User: A lone tryptophan on a strand, surrounded by loop residues, marks this site on a bacterial YbhB/YbcL family Raf kinase inhibitor-like protein.

The target: MAFKLFSNAFSEGGWIPELHSCQGADLSPSLEWSGAPPETLSYALILEDPDAPAGTWCHWLLYDLGAKVQGLAQGYKPGSLGTSGTNDFGKPGYGGPCPPKGGPHRYFFKLHALATHTLGLPAGVKRAELLKALQGHVLAEARYMGRFERR

The starting minibinder: QKYRYFEDGEEITESEFIYDIHDEMYYYVRYELFGDDEDYDDEEEREEARERAREVYEEFVEDFYRDFDEGEVRNVEEYLQELKEKYRRNQ

Here is the predicted structure of the unmutated complex.
């Protein structure tokens, strides 16, 4: 079975609703996944925008999600499941799409199935530290992409 | 306490303010403060200028998150003016 990630809030490659953006309520969309390798002991989730001029903009870092977790409800709050890193807005948890005016950006939800129960990281790490900790532990990656454009 | 944020006379969210400040400072530091690639004839000088710009932008990012919770007025244009002056004087 293929490792798959999806959201009921928007289609693959489709438009992320304003509800989930910096121009709306800034709530994380619901996510569901299935088909992780049977060796999976935890998950890490990264939401990022590779289209930002200064380089990839990190919107969400979430790690140490237990192996039995198969989704996240809309409106994720830091401290509820897993451990939250610090996004590029300087806050724990989810920060929604927020591209500059002048065109849509792509937002990639990247879910990593990991061969370890924990990455051993404290809360509040930034993207580079999480990526370094993932090395050697990733069994599979699933991704789901949506677009958003500020008016 | 939450602040109200404005850009071009319209109210915007805190996330929009944060992102737009970072975007504008990137362009300022990369292309205005240290000049464009075309301002240099020597590849080594161009690489040095790009590296200095990257370092100054990273310094701005660190300073921004240390200092952001302070201040009363959150208009993008005014905030950018102060930032540009700060980093111009430091060079």
């Amino acid at each position: 079975m293929a490792f798959k990630l999806f959201s009921n809030a928007f289609s693959e490659g489709g438009w992320i609703p304003e509800l989930h953006s910096c121009q709306g309520a800034d709530l994380s969309p619901s996510l569901e996944w299935s088909g992780a390798p049977p060796e999976t002991l935890s998950y890490a989730l990264i939401l990022e925008d590779p289209d930002a001029p200064a380089g990839t903009w990190c919107h969400w870092l979430l790690y140490d999600l237990g192996a039995k977790v198969q989704g996240l409800a809309q409106g994720y709050k830091p401290g509820s499941l897993g451990t939250s890193g610090t996004n590029d807005f300087g806050k724990p948890g989810y920060g929604g799409p927020c591209p500059p005016k002048g065109g849509p950006h792509r937002y990639f939800f990247k879910l990593h199935a990991l061969a370890t129960h924990t990455l051993g990281l404290p809360a509040g790490v930034k993207r580079a530290e999480l990526l370094k900790a993932l090395q050697g532990h990733v069994l599979a990656e699933a991704r789901y992409m949506g677009r958003f454009e500020r008016r | 306490q939450k602040y109200r944020y404005f850009e071009d006379g319209e109210e915007i969210t805190e996330s929009e303010f944060i992102y737009d400040i970072h975007d504008e400072m990137y362009y300022y530091v990369r292309y205005e403060l240290f000049g464009d690639d075309e301002d240099y004839d020597d590849e080594e000088e161009r690489e040095e200028a790009r590296e200095r710009a990257r370092e100054v932008y990273e310094e701005f990012v660190e300073d921004f998150y240390r200092d952001f919770d302070e201040g009363e007025v959150r208009n993008v244009e005014e905030y950018l003016q102060e930032l540009k002056e700060k980093y111009r004087r430091n060079q």

How do they meet?

Expert: The binder's first helix runs across that tryptophan, the target's W57, and its F89, C98 and P100, with salt bridges to the target's K91 and R150. The second helix adds contacts with the target's A54 and F89. All structures and binding changes here are predictions, not measurements. Each variant is built on and compared with the template, the best binder so far.

User: What do Y19Q and Y26W do?

Expert: They are predicted to strengthen binding, and the variant becomes the template. In the first helix, Q19 keeps tyrosine's contacts with the target's W57, C98 and P100, losing P99. W26 still rests on the target's P53 and A54 and adds a hydrogen bond to the P53 backbone, plausibly through its ring NH. The binder's R54 gains a backbone bond to the target's A54, while its T13 and Y27 lose contacts. Either substitution could be responsible.

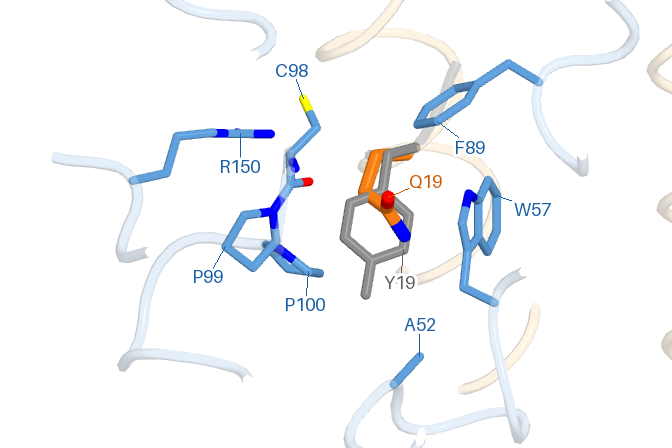
Y19Q near the target's W57, C98 and P100, with the old side chain gray, the new orange and target residues blue. Here and below, any dashes link polar atoms that lie close in one sampled model; the text follows the consensus of the predictions, so the two can differ.

User: And E16Q with D23E?

Expert: This variant scores below the template. Neutral Q16 gives up a salt bridge to the target's R150 and a hydrogen bond to its Q23, which may be the cost. The longer E23 reaches the target's P53 as well as P100, but the binder's Q19 slips off P100.

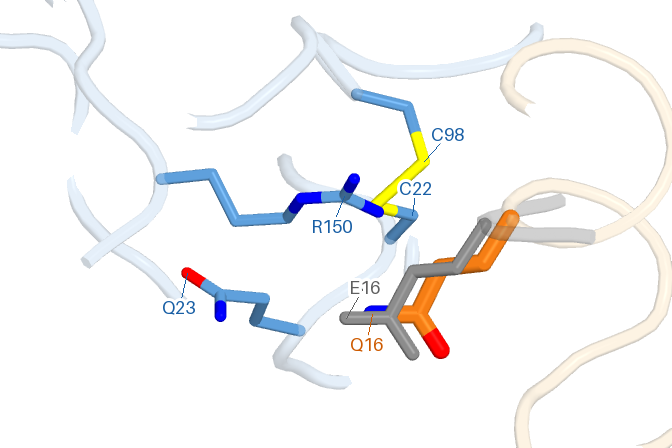
E16Q beside the target's C22, Q23, C98 and R150.

User: What about I18V, Q19N and H22K?

Expert: The predicted effect is strongly negative, with no reliable placement of the binder. All three original residues touch the target's W57, so changing them together may undermine the center of the interface.

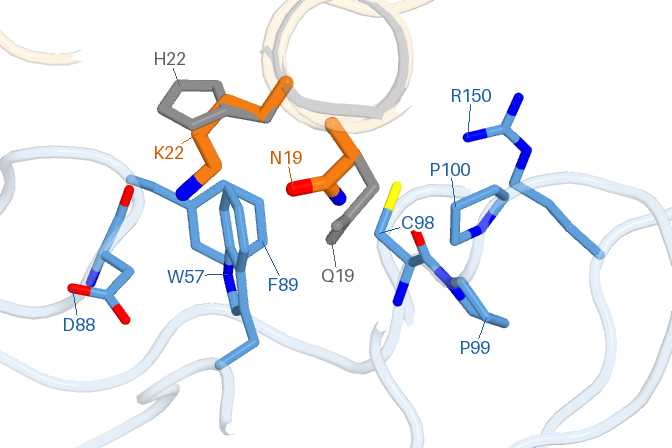
Q19N and H22K laid onto the template's pose, near the target's W57 and C98.

User: Suppose Q19E comes with R54N.

Expert: By the model, it is far less likely to bind, and its pose is uncertain. E19 would put a charge against the target's largely nonpolar W57, C98 and P100. In the second helix, N54 may be too short for arginine's bond to the target's A54.

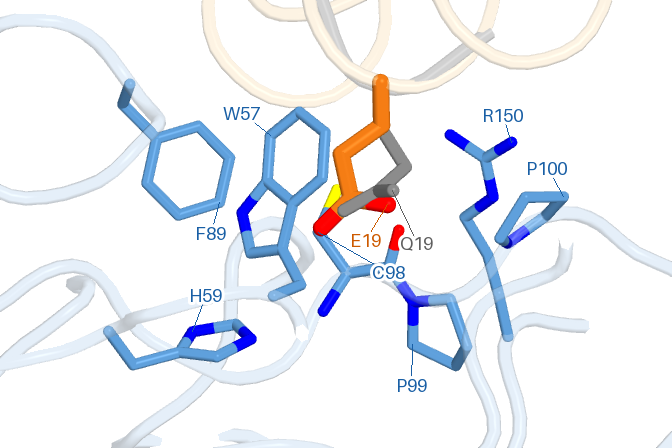
Q19E among the target's W57, C98 and P100.

User: How do T13N and R88E fare?

Expert: They score above the template and are carried forward. In the loop before the first helix, T13 only grazes the target's C22, whereas the N13 amide hydrogen-bonds to its backbone. Position 88, in the third helix, has no lasting contact either way. The binder's Q19 trades the target's P100 for F89, and its E16 loses the R150 salt bridge. The new bond may explain the gain, but is not tested alone.

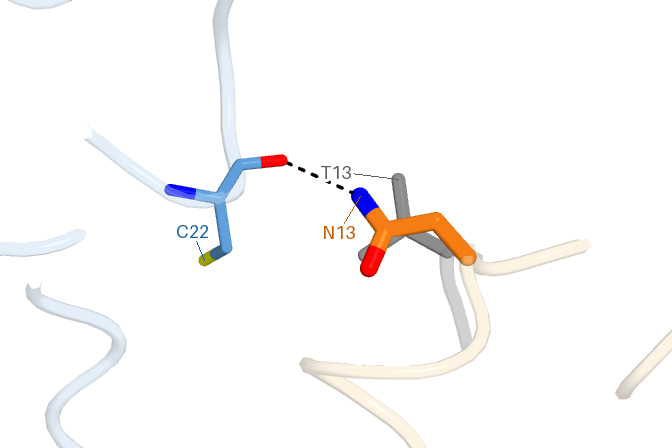
T13N next to the target's C22.

User: What happens with E14K, S15E and Q19N?

Expert: Predicted binding weakens sharply, and no pose is convincing. K14 would face the target's K91 with like charge where E14 forms a salt bridge. E15 would bring bulk and charge to the target's F89, and N19 shortens a central contact.

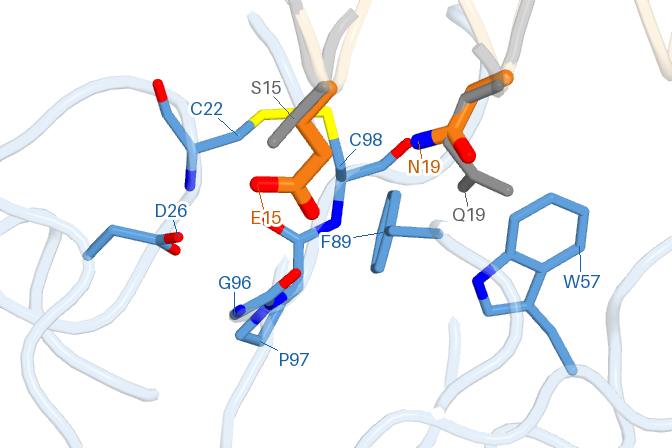
Q19N and S15E laid onto the template's pose, near the target's W57, F89 and C98.

User: And Q19N with D23G and R54G?

Expert: That scores far below the template, without a dependable pose. The glycines remove side chains that touch the target's P100 and A54, and may loosen both helices. Asparagine at 19 again accompanies a large drop, perhaps for lack of reach.

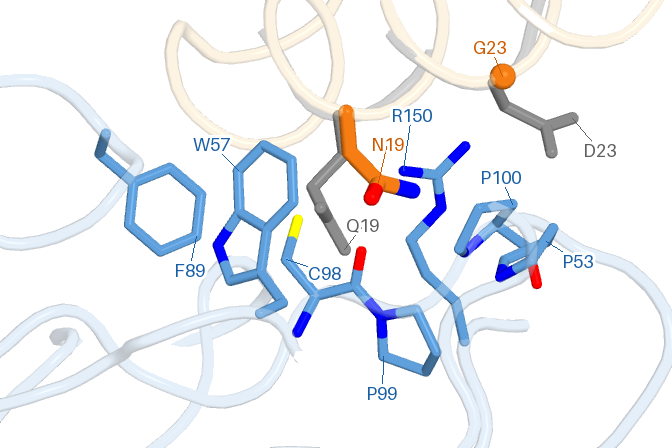
Q19N and D23G laid onto the template's pose, near the target's W57, P53 and P100.

User: What of E16A and Q19D?

Expert: The model makes binding much less likely and cannot settle on a placement. Alanine cannot make E16's hydrogen bond to the target's Q23, and D19 is both short and charged, probably a poor match for the target's W57 and F89.

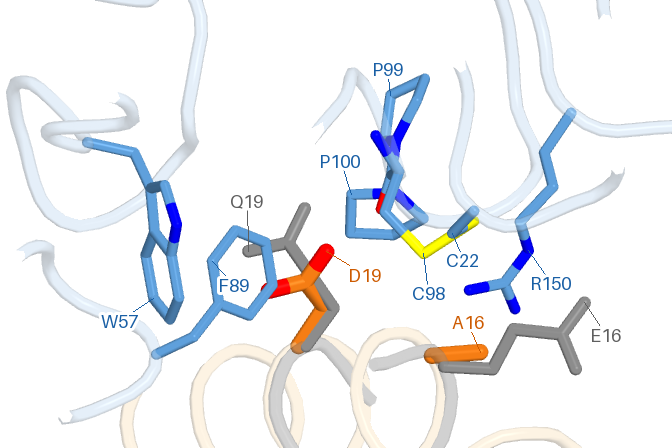
Q19D and E16A laid onto the template's pose, near the target's W57, C98 and R150.

User: Do D41E and E72K matter?

Expert: Predicted binding is essentially unchanged, so the template stays. Both sit in binder loops with no steady hold on the target, before or after.

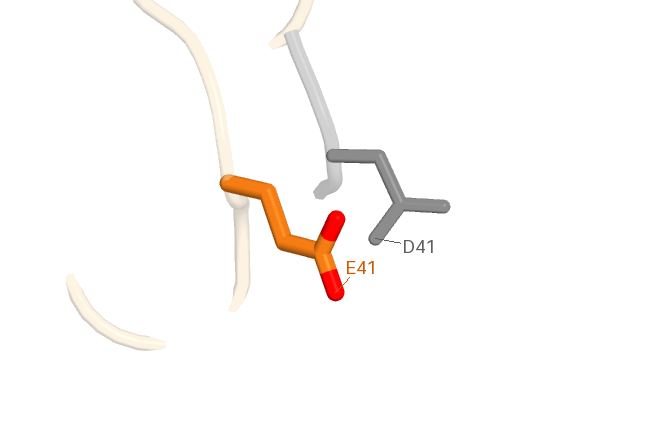
D41E, with no target residue close enough to draw.

User: How about E16Q with H22R?

Expert: The predicted effect is large and negative. Q16 hydrogen-bonds to the target's R150 in place of Q23. R22 stays on the target's W57 and adds a salt bridge and backbone bond to its D88. Meanwhile the binder's Q19 leaves the target's F89, and its D23 moves from P100 to P53. These contacts do not readily explain so large a drop.

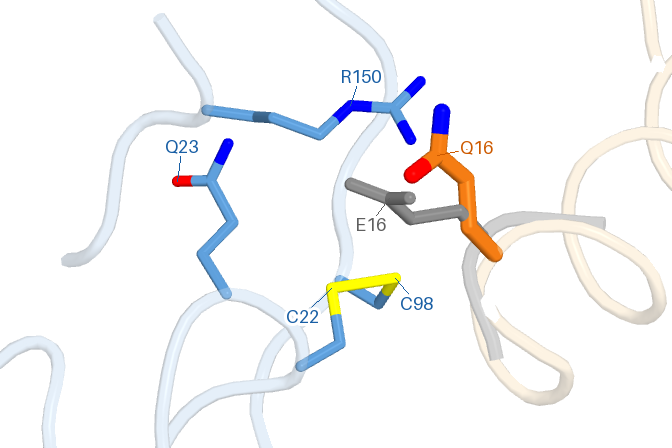
E16Q with the target's C22, Q23, C98 and R150.

User: And I18Q plus R54Q?

Expert: They are predicted to weaken binding greatly, leaving the pose unresolved. Q18 puts a polar amide where isoleucine meets the target's W57 and F89 rings, and Q54 may fall short of the target's A54 backbone.

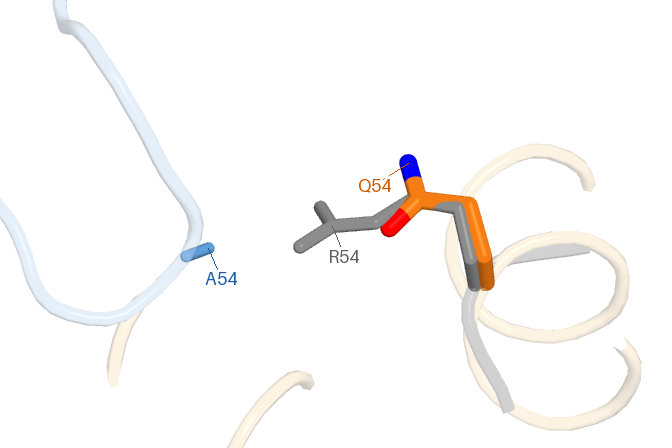
R54Q laid onto the template's pose, beside the target's A54.

User: What do I18L, W26Y and Y65R give?

Expert: A variant far below the template, with no trustworthy pose. Leucine branches differently and may fit the target's W57 and F89 poorly. Y26 lacks the ring NH suited to the target's P53 backbone, and R65, in the second helix, replaces a ring lying on the target's F89 with a charge.

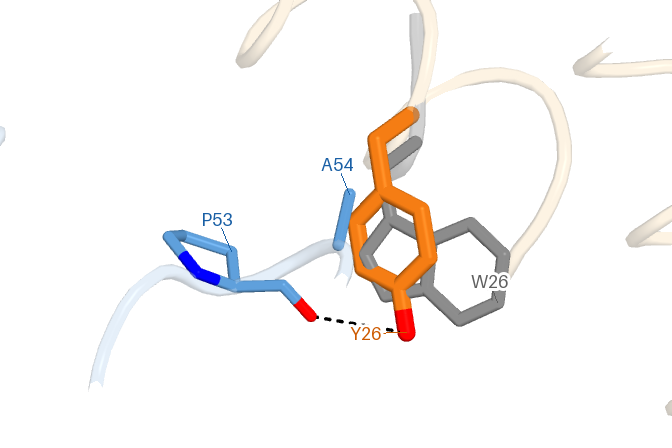
W26Y beside the target's P53 and A54.

User: Consider D23E, R54Y and Y65F.

Expert: By the model, this one is less likely to bind. E23 again adds the target's P53. Y54 touches the target's A54 without arginine's hydrogen bond, and F65, lacking a hydroxyl, loses the bond to the target's D88 backbone along with contact at F89. Any of the three may contribute.

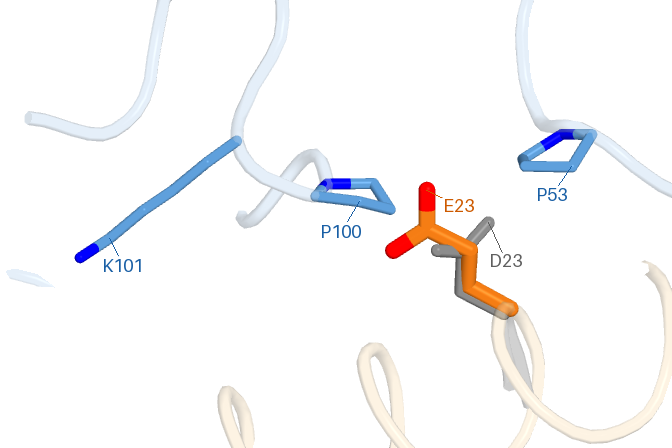
D23E near the target's P53, P100 and K101.

User: What about I18V, Y65M and E72K?

Expert: The predicted effect is positive, making this the new template. V18 keeps isoleucine's contacts with the target's W57 and F89, so valine alone is unlikely to explain the earlier drop. M65 only brushes the target's D88, F89 and G90, showing that tyrosine's hydrogen bond is dispensable here. K72 stays clear of the target. The contacts leave the gain unexplained.

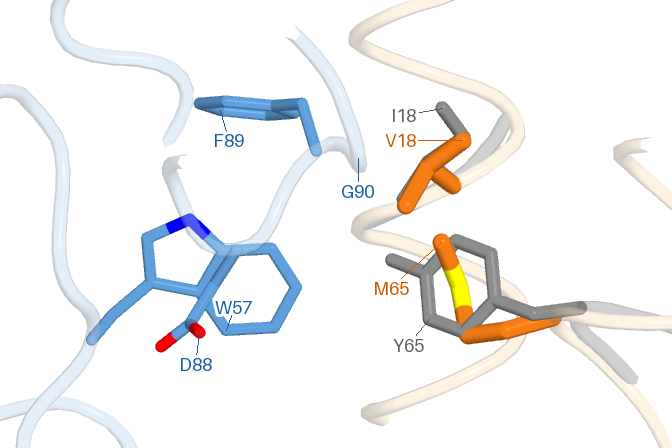
I18V and Y65M near the target's W57, D88, F89 and G90.

User: And D20S, Y57W and F68M?

Expert: Binding is predicted to weaken severely, and the placement is doubtful. S20 cannot form aspartate's salt bridge with the target's R150. In the second helix, a tryptophan at 57 may crowd the target's A54, while the replaced F68 only skims the target's F89.

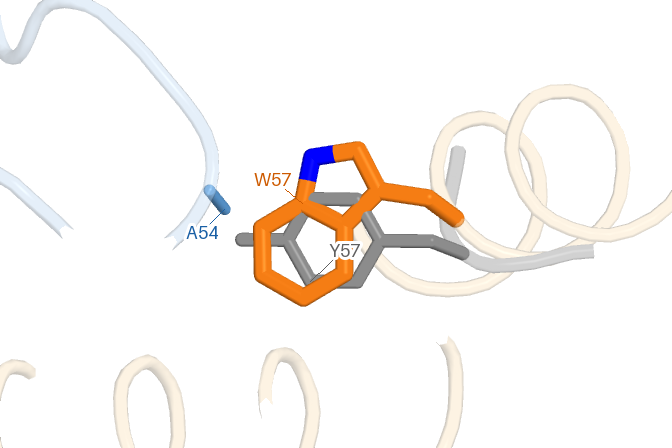
Y57W laid onto the template's pose, by the target's A54.

User: What comes of V18L with H22I?

Expert: It scores far below the template, and the binder shifts. Both positions let go of the target's W57, with I22 merely grazing its F89. The binder's E14, S15 and E16 lose the target's K91, F89 and C98, respectively. New contacts with the target's C22, Q23 and T56 apparently do not compensate.

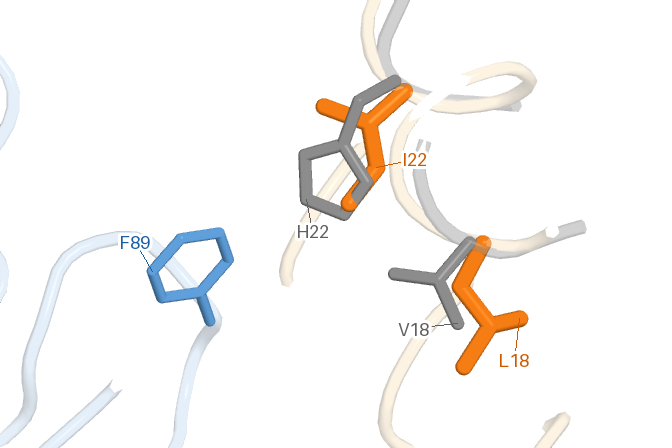
V18L and H22I near the target's F89, with the old binder laid onto the new pose.

User: How do I21T, Y27K and R66K do?

Expert: By the model, the variant is more likely to bind, and it becomes the template. None of these positions in the first two helices holds the target before or after, so the contacts offer no explanation.

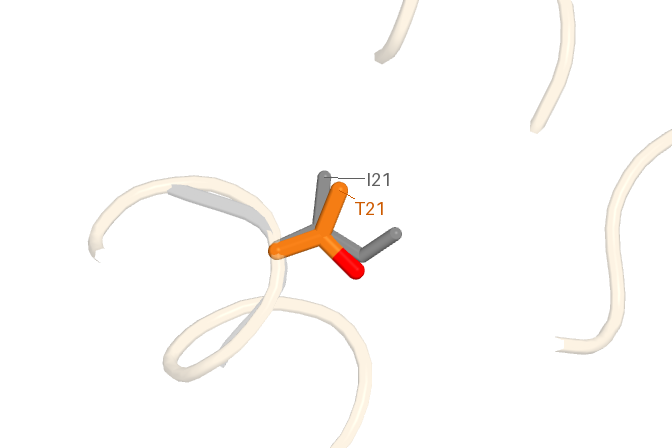
I21T, with no target residue near enough to draw.

User: Which design comes out best, and what does this target want?

Expert: That latest template scores far above the start, with a confidently predicted interface. It carries T13N, I18V, Y19Q, I21T, Y26W, Y27K, Y65M, R66K, E72K and R88E.

Its sequence: QKYRYFEDGEEINESEFVQDTHDEMWKYVRYELFGDDEDYDDEEEREEARERAREVYEEFVEDFMKDFDEGKVRNVEEYLQELKEKYERNQ

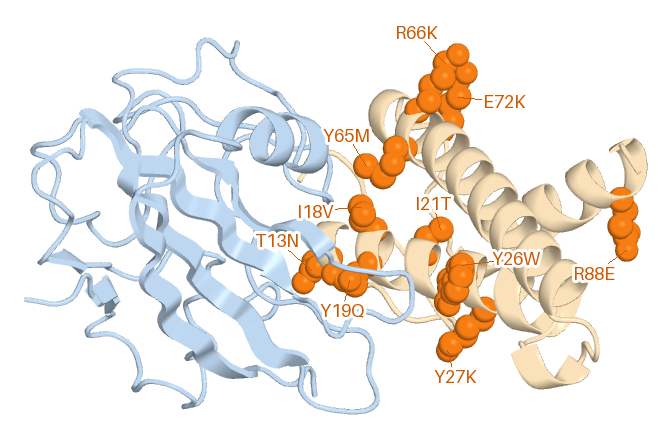
The final complex, with the target pale blue, the binder pale orange and side chains that differ from the start as orange spheres.

The predictions favor a first helix that covers the target's W57 with valine or isoleucine at 18, neutral glutamine at 19 and histidine at 22. Around these, they favor small S15 against the target's F89 and C98, D23 on its P100, and acidic residues facing its positive charges: E14 for K91, and E16 and D20 for R150. At the edges, the binder's N13 and R54 hydrogen-bond to the target's backbone, while its aromatic W26 and Y57 cover the target's P53 and A54 loop.

The predictions argue against short or acidic residues at 19, leucine or glutamine at 18, a positive charge at 14, and replacing the binder's E16, D20, H22, D23 or R54. Because substitutions always come in groups, these preferences are inferences, firmest where a pattern recurs, as at 19, 22 and 54.